Designing a helical minibinder against a DUF2390 protein

A tryptophan on a loop between two helices marked one end of the binding site on the target, a DUF2390 domain-containing protein from Thioalkalivibrio sp. From there, a strip of hydrophobic side chains, edged with arginines, ran along the helices to more tryptophans at the far end. The binder was a 65-residue minibinder with two helices.

Target sequence: MSPSPRPPDPEAFWSFAVAAWDRADVRDLLLRWQEQHGIDVIFLLFACWLPQALPPAHWTALESAATDWNTTVTRRIRALRRRVRTIDWPQGYEAALGLELASERIEATWLARATGTAEDPIRRPDLDQRIGCLFGQLPPAERTAFLAAIRPRP

Starting binder sequence: NEFDRIRDLFWALFLAFRRELRRRRRRAGGDDAAEVDRKARILEEIGEEFKSIMADYERRMREMQ

Here is the predicted structure of the unmutated complex.
């Protein structure tokens, strides 16, 4: 009898996201995608990390809620942070950055909890297919290179 | 909880905006008064947008409950 499946751990996801961000080549690409394509980096990284299959309707619901959170909260905080830089207020900049990170962490936690327990936890996702479906606006060669960079190697 | 933490951060930053705005307006009579005033106006606009973000955040939190 297999162990009981567990819901995704938000702390494990956050650790993955931090590790990805610490790599300069990955960070630079993510920043470019955010700027040029409006990519929700937290949602993208969650889709890369999640080790279970979800039905398309479930992905649609997660994406819709993440987009709503991002457009009404996180992106606006980020824009505020950038404007604070133009007025030479270092303490305000650091506080706005902290608020931006906190809003991103709320999204990460919500995504993990809203995903729930997998019906078939041993099924491995096809990440190229998943990312291509969710982020079709990204150039295919860049998606392939990105996924090769963040995957663990045998 | 993290939601309460963000609410506290929102309020702390809003109060910091108001304090910094008052500080800059006291100094607007200096040698670079036009540039100080320009940055103070930007700071005021930031504070207004920040209040709007706070309102949307609180509405979203109620909906998530």
């Amino acid at each position: 009898m297999s162990p009981s499946p567990r819901p995704p751990d938000p702390e494990a996801f956050w650790s993955f996201a931090v590790a990805a961000w610490d790599r300069a080549d990955v960070r630079d690409l993510l920043l470019r995608w955010q700027e040029q394509h409006g990519i929700d980096v937290i949602f993208l990284l969650f889709a890369c990390w999640l080790p279970q299959a979800l039905p398309p309707a479930h992905w649609t619901a997660l994406e819709s809620a993440a987009t709503d959170w991002n457009t009404t909260v996180t992106r606006r905080i980020r824009a505020l942070r950038r404007r604070v830089r133009t007025i030479d207020w270092p303490q305000g900049y650091e506080a706005a950055l902290g608020l931006e990170l906190a809003s991103e962490r709320i999204e990460a936690t919500w995504l993990a909890r809203a995903t729930g327990t997998a019906e078939d936890p041993i099924r491995r996702p096809d990440l190229d297919q998943r990312i291509g479906c969710l982020f079709g606006q990204l150039p295919p060669a860049e998606r392939t290179a990105f996924l090769a960079a963040i995957r663990p190697r045998p | 909880n993290e939601f309460d933490r963000i609410r506290d951060l929102f309020w702390a930053l809003f109060l910091a905006f108001r304090r910094e705005l008052r500080r800059r307006r006291r100094r607007a009579g200096g040698d670079d008064a036009a540039e100080v005033d320009r940055k103070a106006r930007i700071l005021e606009e930031i504070g207004e947008e920040f209040k709007s973000i706070m309102a949307d955040y609180e509405r979203r939190m109620r909906e998530m409950q």

All structures and outcomes were computed rather than measured, with the effect of each change inferred from a model of the complex. Every variant was compared with the parent sequence, meaning the best design up to that point. All substitutions were in the binder.

Consider first F10I, in the first helix, which tended to worsen predicted binding. Both phenylalanine and isoleucine lay against target L99, so the contact itself survived. The smaller, branched side chain may have filled this hydrophobic space less completely than the ring.

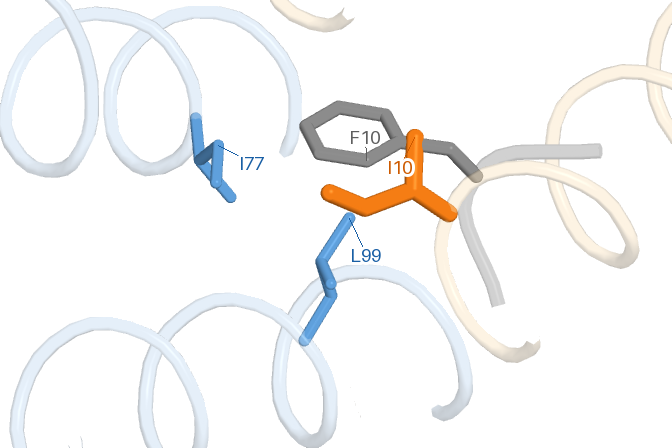
F10I near target I77 and L99, with the old side chain in gray, the new one in orange and target residues in blue. In every panel, a dashed line is a polar contact in that particular model; the discussion ignores those that don't recur across predictions.

Applied together, R24K in the first helix and L43E and E45D in the second were predicted to be detrimental. Lysine kept arginine's hydrogen bond to the backbone of target I87 but lost the one to D88, while aspartate preserved the salt bridge to target R83. L43 had nestled against target I87 and W89, whereas glutamate only grazed I87. A charge beside this hydrophobic loop was a plausible cost, though it was not tested alone.

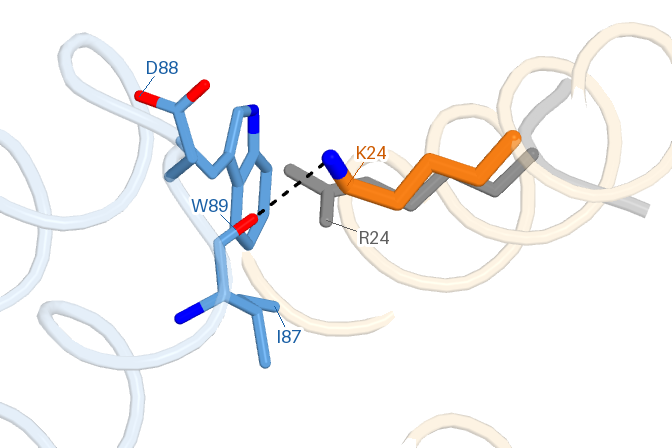
R24K beside target I87, D88 and W89.

In terms of modelled binding, K39E in the second helix was a step backward. Either side chain rested on target I87, so the contacts did not explain the loss. Giving up a positive charge near a loop carrying target D88 may have been unfavorable.

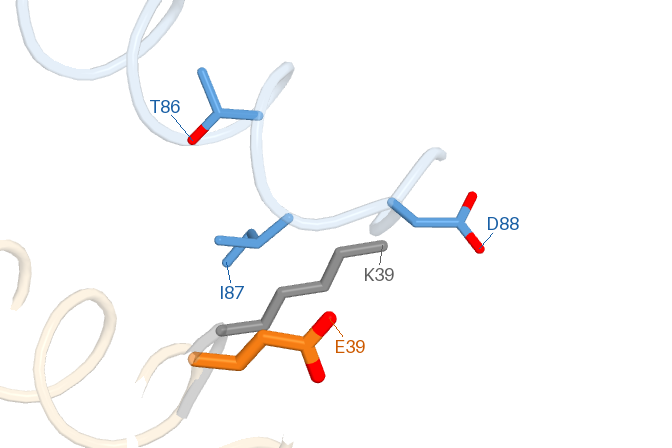
K39E with target T86, I87 and D88.

Incorporating E49Y and I53K, midway along the second helix, sharply reduced expected affinity. E49 had formed a salt bridge with target R76 and leaned on L80, while I53 sat among target R76, I77 and L80. The variant could not be placed reliably on the target. Its contacts were therefore unknown, but a lysine would probably fit poorly between hydrophobic groups and an arginine.

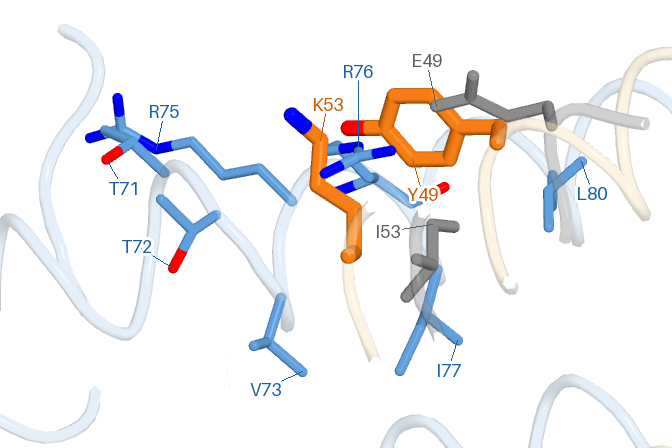
E49Y and I53K laid onto the parent's pose, near target R76, I77 and L80.

For E2D, at the start of the first helix, the affinity prediction was essentially flat. Glutamate had reached target I106, and the shorter aspartate made no lasting contact. This peripheral interaction seemed to contribute little, and the parent sequence was retained.

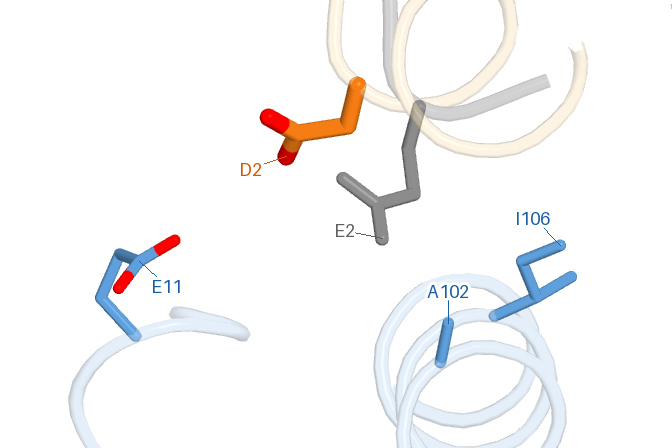
E2D with target A102 and I106.

The pair E49M and I53V tended to weaken predicted binding severely. Methionine still touched target L80 but could not form the salt bridge to R76. Valine, one carbon smaller than isoleucine, kept target R76 and lost I77 and L80. Binder F50 also came away from target L99, and L43 from W89. Lost charge pairing and looser packing could both have contributed.

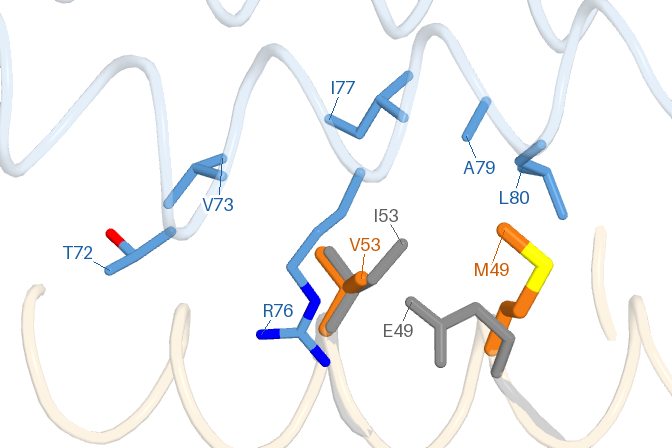
E49M and I53V among target R76, I77 and L80.

Combining F10I with E49I was predicted to be detrimental to binding. I10 again met target L99, while I49 lacked the salt bridge and only brushed target R76 and L80. Since F10I was unfavorable alone, the share due to E49I was uncertain. The loss was milder than in the variants that changed both 49 and 53, which hinted that I53 was the more sensitive position.

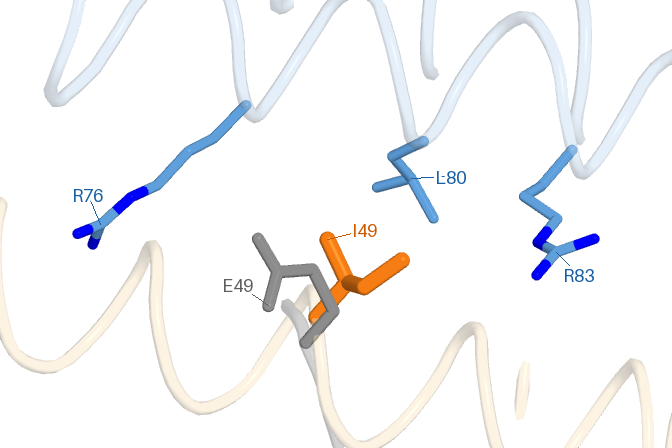
E49I facing target R76, L80 and R83.

F3Y with I46V was neither a gain nor a loss in computed binding. Neither aromatic residue at position 3 engaged the target consistently. In the second helix, valine kept isoleucine's contacts with target L80 and R83 but fell short of V84, while binder Y57 gained target I106. A smaller hydrophobic residue thus appeared tolerable at 46. Neither substitution was kept.

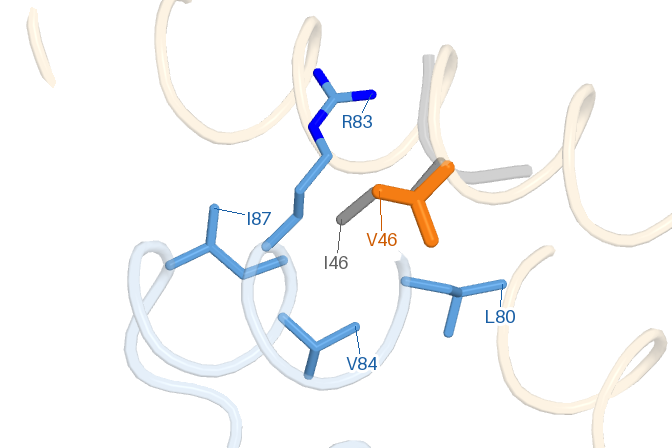
I46V with target L80, R83, V84 and I87.

Introducing R5L, K39Y and S52T lowered predicted affinity. Position 5 lost a marginal contact with target A102. Tyrosine stayed against target I87 and added a hydrogen bond to its backbone, but threonine lost the hydrogen bond that S52 had made to target R76. Packing also thinned around target L80, R83 and A95. The cause could not be isolated, although this variant, like K39E, removed the positive charge at 39.

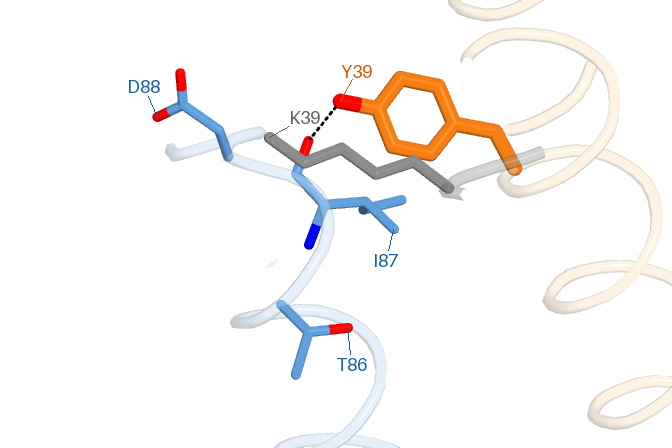
K39Y beside target T86, I87 and D88.

With F3Y and R5K, modelled binding stayed level. Position 3 again had no persistent partner, and lysine gave up arginine's faint contact with target A102. These conservative changes lay outside the main interface in this pose, which probably explained their lack of effect.

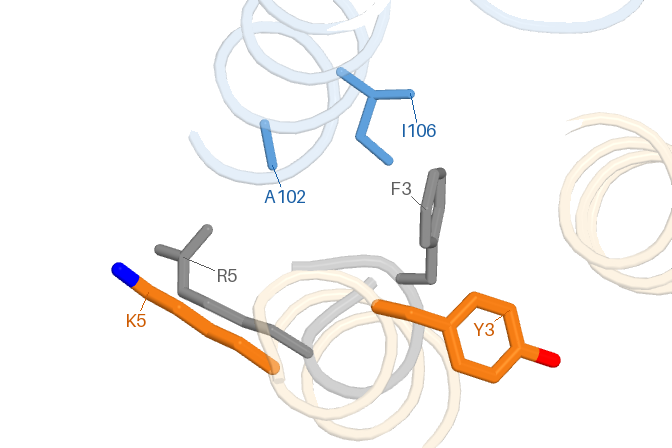
F3Y and R5K near target A102 and I106.

Another variant, E49Q with I53K, tended to impair predicted binding greatly. Glutamine resembled glutamate in shape but lacked the charge that paired with target R76, and lysine again displaced the isoleucine lying against target I77 and L80. No dependable pose emerged. I53K was now common to both variants that could not be placed, making it the likelier cause, though it always came with a change at 49.

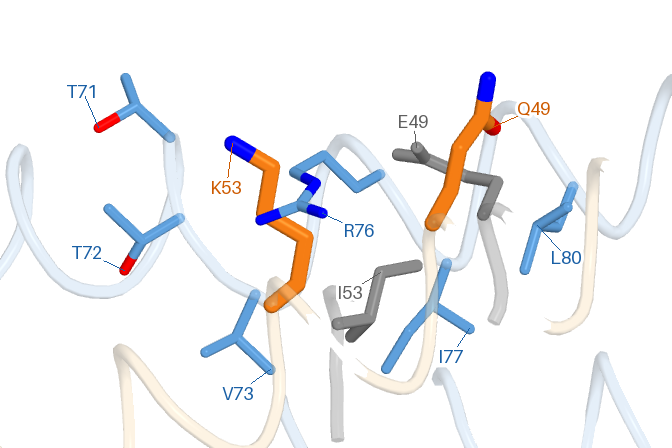
E49Q and I53K superimposed on the parent's pose, with target R76, I77 and L80.

Near the end of the second helix, R60N was predicted to be neutral. Asparagine lost arginine's salt bridge to target D68 but kept the contact with W69 and the hydrogen bond to T72, and binder M64 now reached W69 as well. The salt bridge appeared dispensable. The starting design remained the parent sequence.

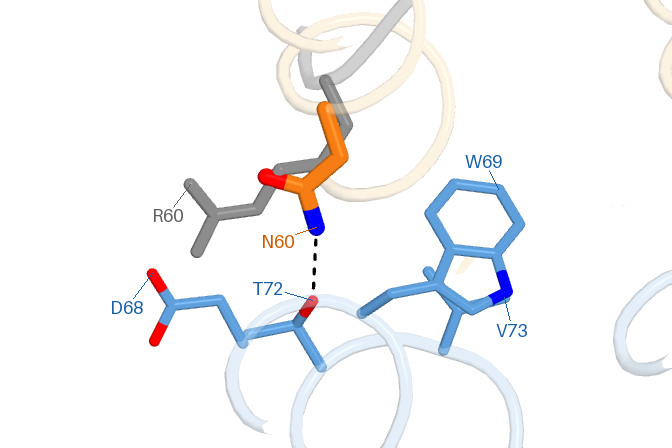
R60N with target D68, W69 and T72.

In terms of computed binding, S52Q was an improvement. Serine had hydrogen-bonded to target R76, whereas glutamine only skimmed it, and binder I6 gained a distant contact with target S103. These changes offered no clear explanation. Glutamine generally favors helices more than serine or threonine does, so it may have steadied the second helix. This variant became the parent sequence.

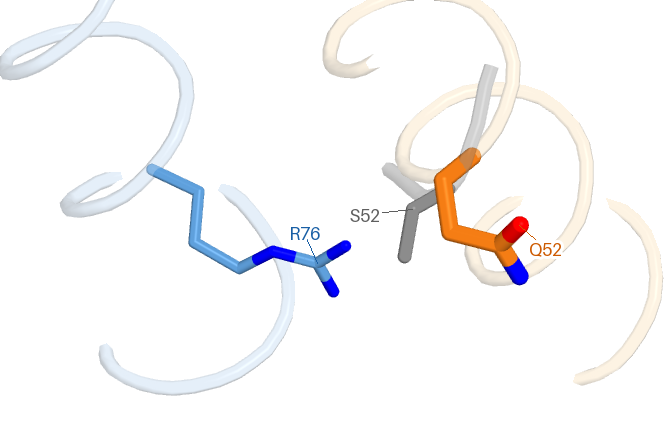
S52Q next to target R76.

Adding F14I, I42T and E48V boosted expected affinity. Positions 14 and 48 had no regular target contact before or after, and threonine rested on target I87 as isoleucine had. Elsewhere, binder F50 reached target I77 and binder E2 hydrogen-bonded to target T109, while binder L13 left target A96. The benefit may have come from a small adjustment in fit, and no single substitution could be credited. All three were carried forward.

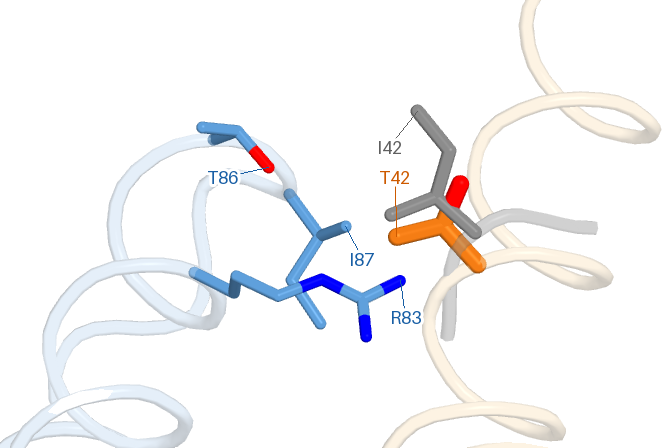
I42T with target R83, T86 and I87.

For F50I, in the second helix, the predicted affinity hardly moved. The ring had spanned target I77, L80 and L99, while isoleucine reached only L80. Binder E49, which in this parent paired with target R83, switched back to R76. The ring's wider reach was apparently not essential, and the parent sequence was unchanged.

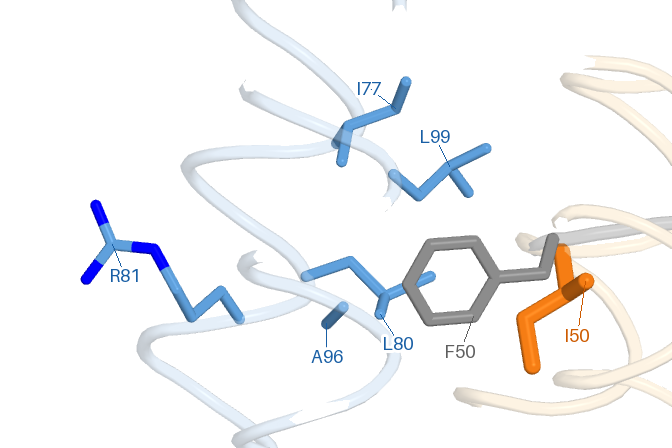
F50I among target I77, L80 and L99.

The combination of F17K in the first helix and R60M in the second tended to improve predicted binding. Lysine lay against target W89 as phenylalanine had, presumably through its hydrocarbon stem. R60 had by now retained only its salt bridge to target D68, and methionine replaced this with packing against D68, W69 and T72. The pose also shifted, bringing binder F3 onto target V73, I77 and L99 and drawing binder E2 away from target I106 and T109. Better hydrophobic burial was a reasonable explanation, but neither substitution was tested alone. Both were kept.

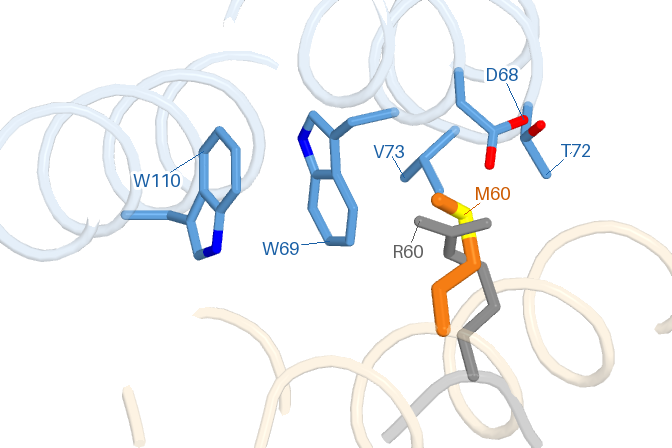
R60M with target D68, W69 and T72.

This variant was the best overall, carrying F14I, F17K, I42T, E48V, S52Q and R60M. Its interface was modelled with confidence, and its predicted binding was far better than that of the starting design.

Final binder sequence: NEFDRIRDLFWALILAKRRELRRRRRRAGGDDAAEVDRKARTLEEIGVEFKQIMADYERMMREMQ

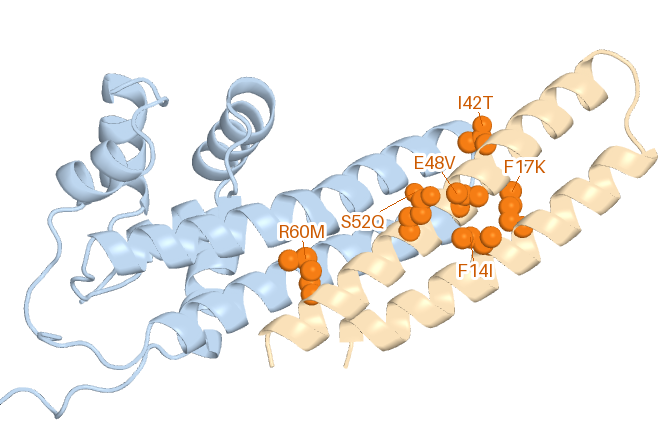
The final complex, with the target in pale blue, the binder in pale orange and the substituted side chains as orange spheres.

Taken together, the predictions favored continuous hydrophobic coverage of the target's helices. In the final pose, binder F3 lay among target V73, I77, L99 and I106, and F10 reached from target L80 and V84 to W89 and A95, with I6 between them. Position 10 had preferred a ring to isoleucine in the earlier pose. Along the second helix, I46, F50 and I53 covered the stretch from target I77 to V84. Smaller hydrophobic residues were tolerated at 46 and 50, whereas the predictions favored keeping isoleucine at 53.

The target's I87 and W89 were met by the hydrocarbon parts of binder L13, I14, K17, K39, T42 and L43, and target W69 by binder Y57, M60, M61 and M64. Acidic residues at binder positions 45, 49 and 56 paired with target R83 and R76, and glutamine was preferred to serine at 52. The predictions argued against an acid at 39 and, less certainly because the changes came in combination, against a charge at 43 or replacing E49 and I53 together.